The target was gp17, a tail completion protein from Erysipelotrichales. Its binding site spanned a β-sheet face of aromatic, aliphatic and polar side chains, bordered by loops bearing charged residues.

Target sequence: MLKQFPLTELVKAVQANIQKNTDMRCYDVVPKDAVSPFTYIQVVNVENVDNKTMFMKNHEVWIHVIADSTHSSVPIYKLVQAVEEAMTEDITIPDPFILIMQTDDGLQTIQDEETGEKHAIVVFKFLIAYGFKTKI

Starting binder: GMRVRPKGPMYFENKQGERRVKVFAKVDTPDFMFFVHVEMPADEENLERQRREAERLLEVQARKRLAEIRAAQ

This is the structural model for those sequences.
């Protein structure tokens, strides 16, 4: 029986990377008393991408960035840059799983919140191997 | 209550060349907030139909995710 890579480990690893390398909390459920700026992690797709030798999945993750930028777009752009810079360091995941590739797919959108805050979405992908096929 | 606020579409093309759309929503409760999303075929010739279907699917995902969060508490 081949054990799957747990999505909870992906979420923890990305949260740890962002919280280590930026000044922002990274939530997967945002408490009512959270104060901007902060980030939120969302796993939006997991695609099977096996090749002939490996069991692999590619995980699409959205990092939501929420910031007070009511007077200028400079704060939201600086925070997006900080997230992208943090994610130049590969996440750490537990053995026996292997991070094959971590990709920055970039800033996808910036929207206004009803609160007057800016809301950016930055996309990252994580190609993770979770086993080898019998004919290596 | 739960309030679901849909947010703008994000279009993309899949590996088969098909136009698809990801939509997401902010979900507010008295105690916390979270996001949900759906992916569906793009309906660029009838954006109102696309919006209505996305809202329906997002409401379903919001209820599902809320139940999961409460069960884990």

All structures and binding effects described here were computed estimates, which only experiment could confirm. Each design made substitutions in the reference, the best binder so far, initially the starting sequence.

## Design 1

Here aspartate 31 to glutamine, phenylalanine 35 to valine and arginine 65 to lysine sharply lowered predicted binding. Phe35 had lain against the target's Tyr40, His64, Ile66 and His119, with a backbone hydrogen bond to Tyr40. Valine reached only Tyr40 and Gln42, a likely cause of the decline. Gln31 kept its backbone bond, and position 65 lost only glancing contacts.

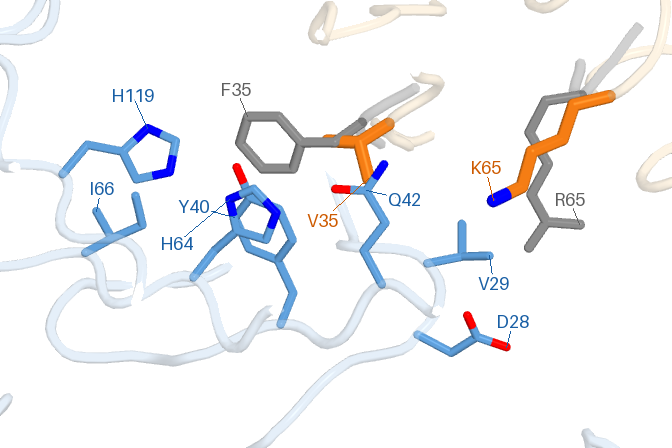
Phenylalanine 35 to valine and arginine 65 to lysine near target Tyr40, His64 and Asp28, with old side chains gray, new ones orange and target residues blue. The close-ups each come from a single predicted structure, whose polar contacts are dashed; the text follows the consensus of the predictions, so the two can differ.

## Design 2

With phenylalanine 24 to tyrosine and phenylalanine 34 to leucine, predicted engagement was impaired. Tyr24 kept the packing on target Trp62, His64, His119 and Ile121 and added a hydrogen bond to Gln111, while Leu34 still met Tyr40. The binder's Ile69 lost target Val29, but the contacts offered no clear explanation.

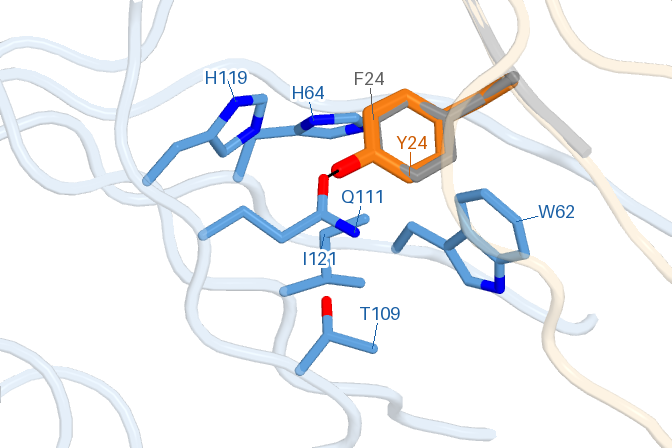
Phenylalanine 24 to tyrosine among target Trp62, His64, Gln111 and His119.

## Design 3

After arginine 5 to glutamine, phenylalanine 34 to tyrosine and arginine 65 to glycine, the reference was roughly matched in predicted binding. Gln5 gave up a salt bridge to target Glu114, Tyr34 stayed on Tyr40, and Gly65 made no lasting contact. Both arginines appeared dispensable.

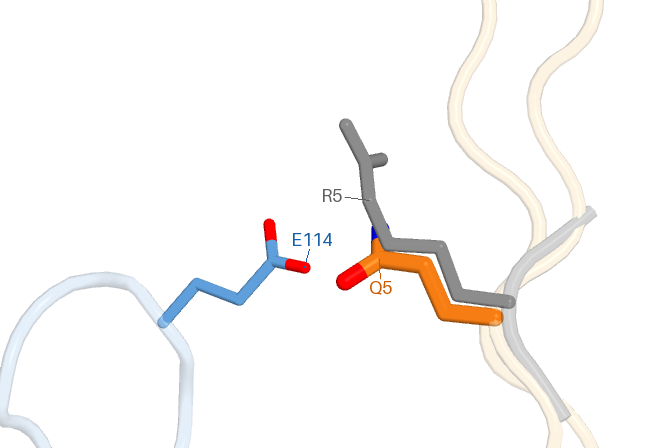
Arginine 5 to glutamine beside target Glu114.

## Design 4

The variant with phenylalanine 24 to methionine, aspartate 31 to glutamate and phenylalanine 32 to asparagine was dropped, as it was predicted to bind worse. Met24 retained target Trp62, His64 and Ile121 but missed His119, while the two loop residues kept their partners. A flexible chain may have suited this aromatic patch less than a flat ring.

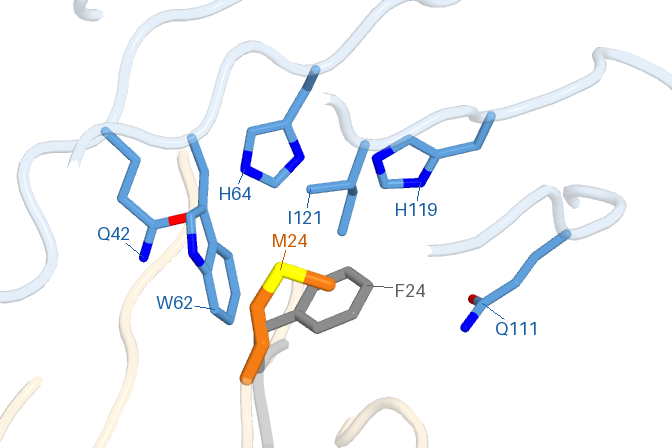
Phenylalanine 24 to methionine near target Trp62, His64, His119 and Ile121.

## Design 5

Here lysine 15 to arginine, phenylalanine 24 to methionine and phenylalanine 32 to tyrosine lowered predicted binding. Arg15 kept the salt bridge to target Glu47 and added a hydrogen bond to the Asn48 backbone, and Tyr32 remained on Val29. The shared substitution, Met24, was again the suspect.

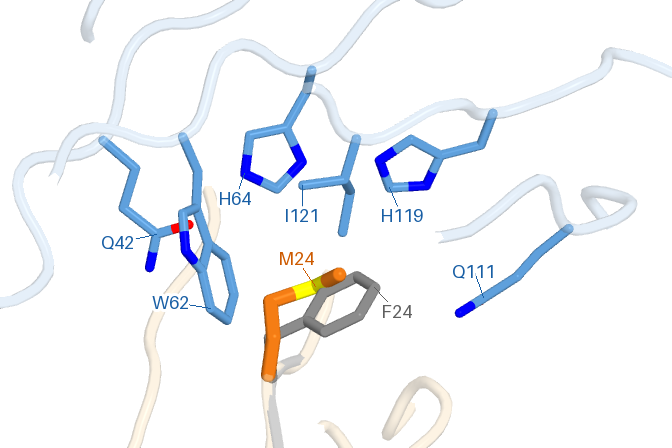
Phenylalanine 24 to methionine facing target Trp62, His64 and His119.

## Design 6

When the binder took on phenylalanine 24 to tyrosine, phenylalanine 35 to leucine and arginine 65 to methionine, predicted engagement was severely impaired. No reliable bound arrangement emerged, so new contacts could not be read. Losing the ring at 35 was a plausible cause, as in design 1.

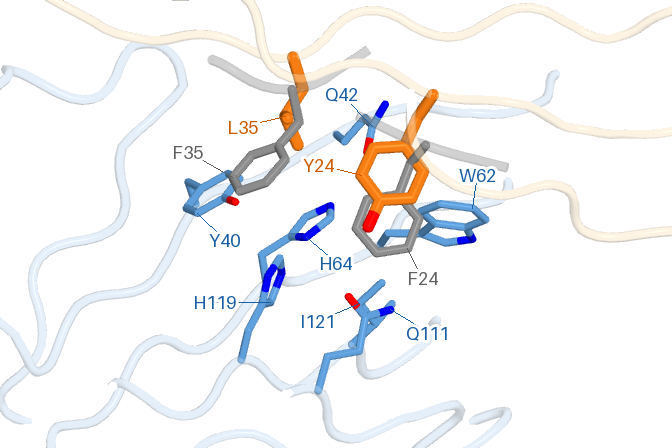
Phenylalanine 24 to tyrosine and phenylalanine 35 to leucine near target Tyr40, Trp62 and His64.

## Design 7

Against lysine 22 to glutamate, lysine 26 to proline and aspartate 28 to asparagine, the reference remained the better predicted binder. Glu22 still touched target Trp62 but replaced a salt bridge to Glu60 with a like-charge pairing. Pro26 forfeited the bridge to target Glu113 and may have disturbed its strand. Asn28 removed a negative charge near target Glu114, apparently without compensating.

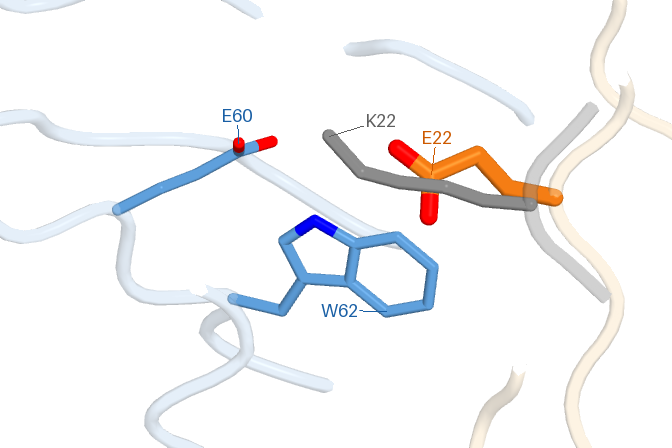
Lysine 22 to glutamate beside target Glu60 and Trp62.

## Design 8

The variant with lysine 22 to methionine, proline 30 to tryptophan and isoleucine 69 to valine was discarded, with far worse predicted binding. The original residues had engaged target Glu60 and Trp62, Lys32, and Val29, respectively. The new complex was too uncertain to show which substitution mattered.

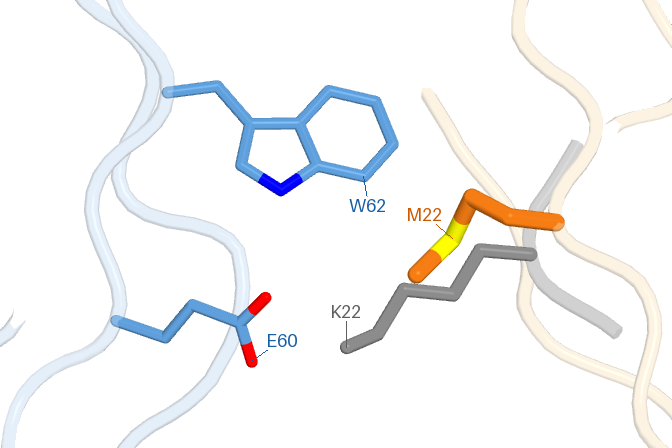
Lysine 22 to methionine near target Glu60 and Trp62.

## Design 9

Here lysine 7 to arginine, lysine 15 to valine and lysine 26 to tyrosine greatly lowered predicted binding. No dependable placement was found. Val15 and Tyr26 could not replace the salt bridges to target Glu47 and Glu113, so the combined loss of charge may have contributed.

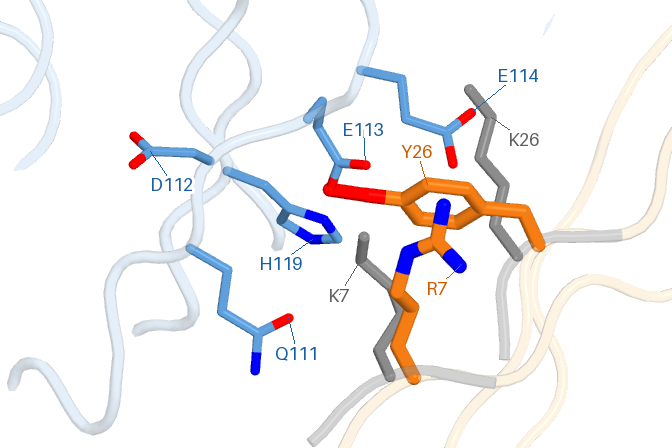
Lysine 7 to arginine and lysine 26 to tyrosine near target Glu113, Glu114 and His119.

## Design 10

With phenylalanine 32 to methionine, phenylalanine 34 to glutamine and phenylalanine 35 to leucine, expected engagement was badly impaired. The binding geometry became uncertain. Rings that had covered the target from Val29 across Tyr40 to His64 were removed together, probably costing much nonpolar packing.

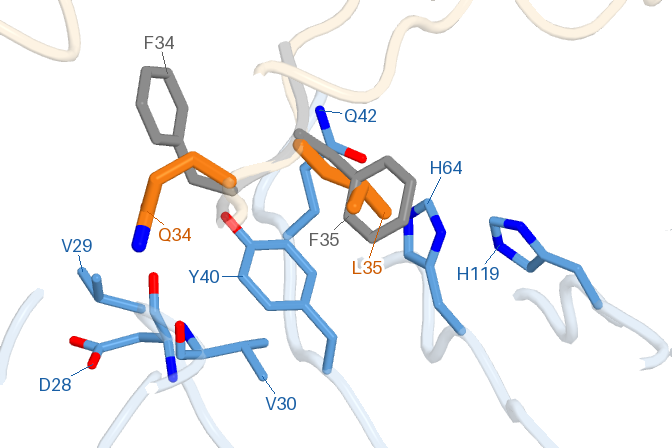
Phenylalanine 35 to leucine and phenylalanine 34 to glutamine, overlaid on the earlier design's pose, near target Val29, Tyr40 and His64.

## Design 11

After methionine 10 to asparagine and proline 30 to tyrosine, the reference was by far the better predicted binder. Met10 had rested on target Trp62, Gln108 and Ile121, whereas the short, polar asparagine only hydrogen-bonded to Gln108. Tyr30 lost proline's backbone bond to target Lys32. Either could have been responsible.

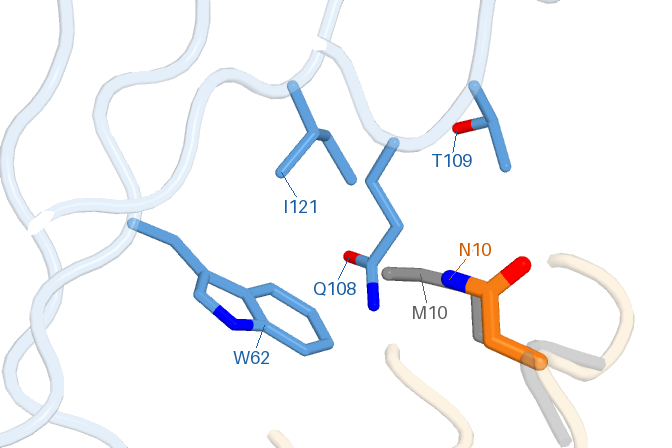
Methionine 10 to asparagine near target Trp62, Gln108 and Ile121.

## Design 12

The variant with lysine 7 to arginine and phenylalanine 34 to leucine was dropped for weaker predicted binding. Arg7 kept the bridge to target Glu113 but left His119. Leu34 still touched target Tyr40, yet the binder's Ile69 lost Val29, as in design 2. The repetition hinted that a ring at 34 helped seat the binder.

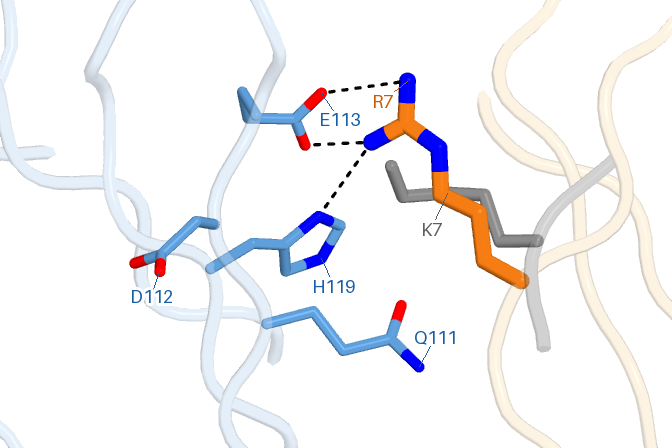
Lysine 7 to arginine near target Glu113 and His119.

## Design 13

Here phenylalanine 24 to tryptophan and methionine 40 to isoleucine kept predicted binding about steady. Trp24 held target Trp62 and Ile121 but lost His64 and His119, so those histidine contacts seemed unnecessary for this larger ring. Binder position 40 had no persistent contact before or after.

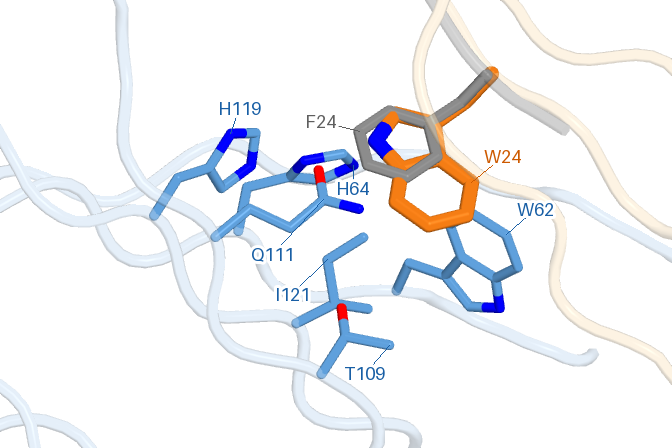
Phenylalanine 24 to tryptophan among target Trp62, His64, His119 and Ile121.

## Design 14

When the binder took on lysine 22 to tyrosine and phenylalanine 24 to tryptophan, predicted engagement was enhanced, and this became the reference. Tyr22 exchanged the salt bridge to target Glu60 for a hydrogen bond and set a ring against Trp62. Trp24 packed as in design 13, which pointed to tyrosine as the source of the gain, though the designs also differed at position 40.

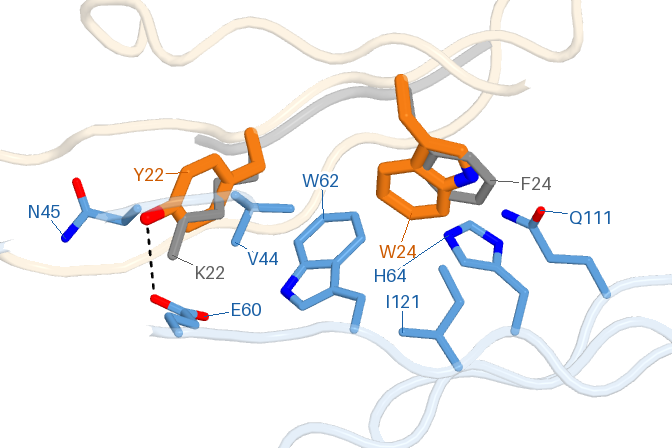
Phenylalanine 24 to tryptophan and lysine 22 to tyrosine near target Glu60, Trp62 and Ile121.

## Design 15

Against lysine 15 to tryptophan and phenylalanine 35 to leucine, the new reference was predicted to bind far better. No trustworthy complex emerged. Trp15 removed the charge facing target Glu47, but the recurring loss of Phe35 from the Tyr40 and His64 patch seemed the likelier cause.

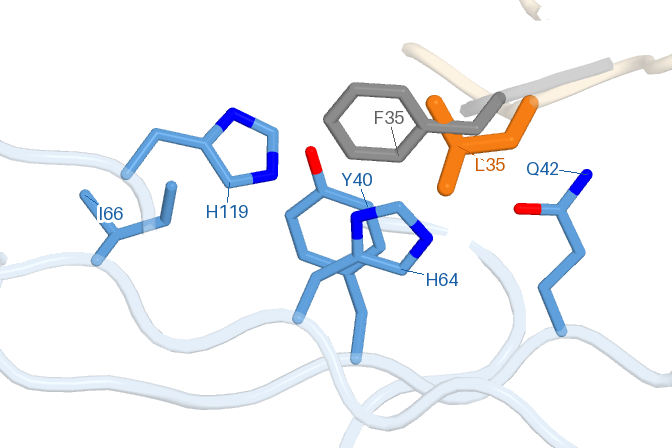
Phenylalanine 35 to leucine near target Tyr40, His64, Ile66 and His119.

## Design 16

The variant with arginine 5 to proline, methionine 10 to leucine and methionine 33 to phenylalanine was discarded, with much worse predicted binding. Pro5 lost target Glu114, a bridge that had seemed expendable in design 3. Leu10 kept target Trp62 and Gln108 and added Thr109, while Phe33 kept Val30 and Phe38. Contacts explained little, though proline may have distorted its strand.

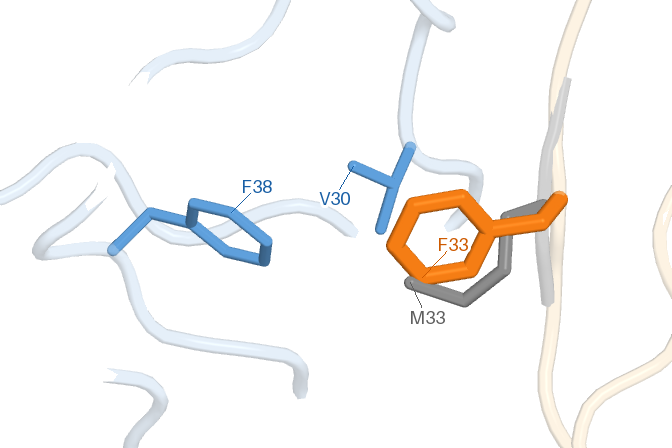
Methionine 33 to phenylalanine beside target Val30 and Phe38.

## Design 17

Here proline 9 to leucine, lysine 15 to proline and proline 30 to aspartate raised predicted binding, and all were carried forward. Leu9 made no lasting contact, Pro15 surrendered the bridge to target Glu47, and Asp30, like the reference's proline, only grazed Lys32. However, the binder's Met10 regained target Ile121, and Trp24 gained His64 and Gln111, although Phe35 left Ile66. The benefit may have been indirect, through backbone adjustment.

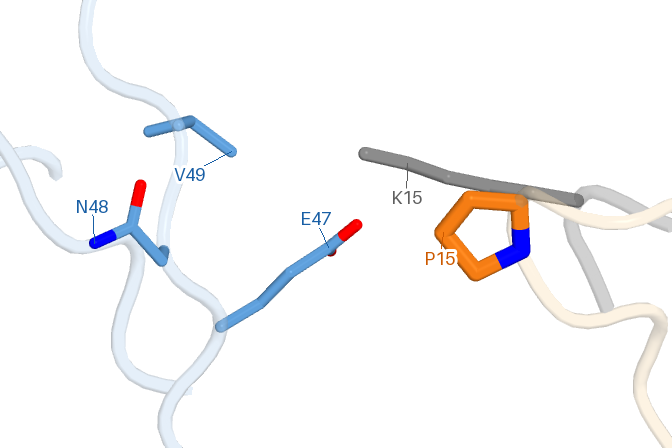
Lysine 15 to proline near target Glu47, Asn48 and Val49.

## Recognition of gp17

Design 17 was the best overall, with a confidently modelled interface and better predicted binding than the start. It carried Leu9, Pro15, Tyr22, Trp24 and Asp30.

Final binder: GMRVRPKGLMYFENPQGERRVYVWAKVDTDDFMFFVHVEMPADEENLERQRREAERLLEVQARKRLAEIRAAQ

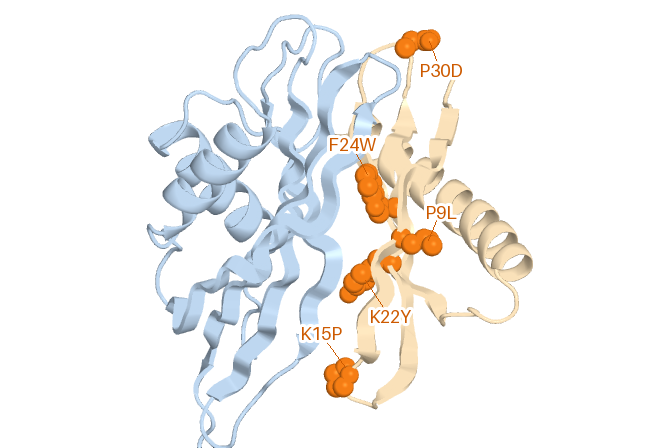
The final complex, with the target pale blue, the binder pale orange and side chains that differ from the start as orange spheres.

The predictions favored aromatic packing across the target's sheet: binder Phe35 against Tyr40 and His64, a ring at 34 on Tyr40, and Tyr22, Trp24 and Met10 around Trp62. Backbone hydrogen bonds from binder residues 31 and 33 to target Lys32 and Val30 secured the loop edge. Positive charge near target Glu113 was retained, whereas the bridges to Glu47, Glu60 and Glu114 each appeared dispensable.

The predictions disfavored designs with aliphatic residues at binder position 34 or 35, methionine at 24, replacements for Met10, bulky rings at 30, an acid facing target Glu60, or proline at strand positions 5 and 26. Because substitutions always came in groups, these preferences remained inferences, best supported for Phe35.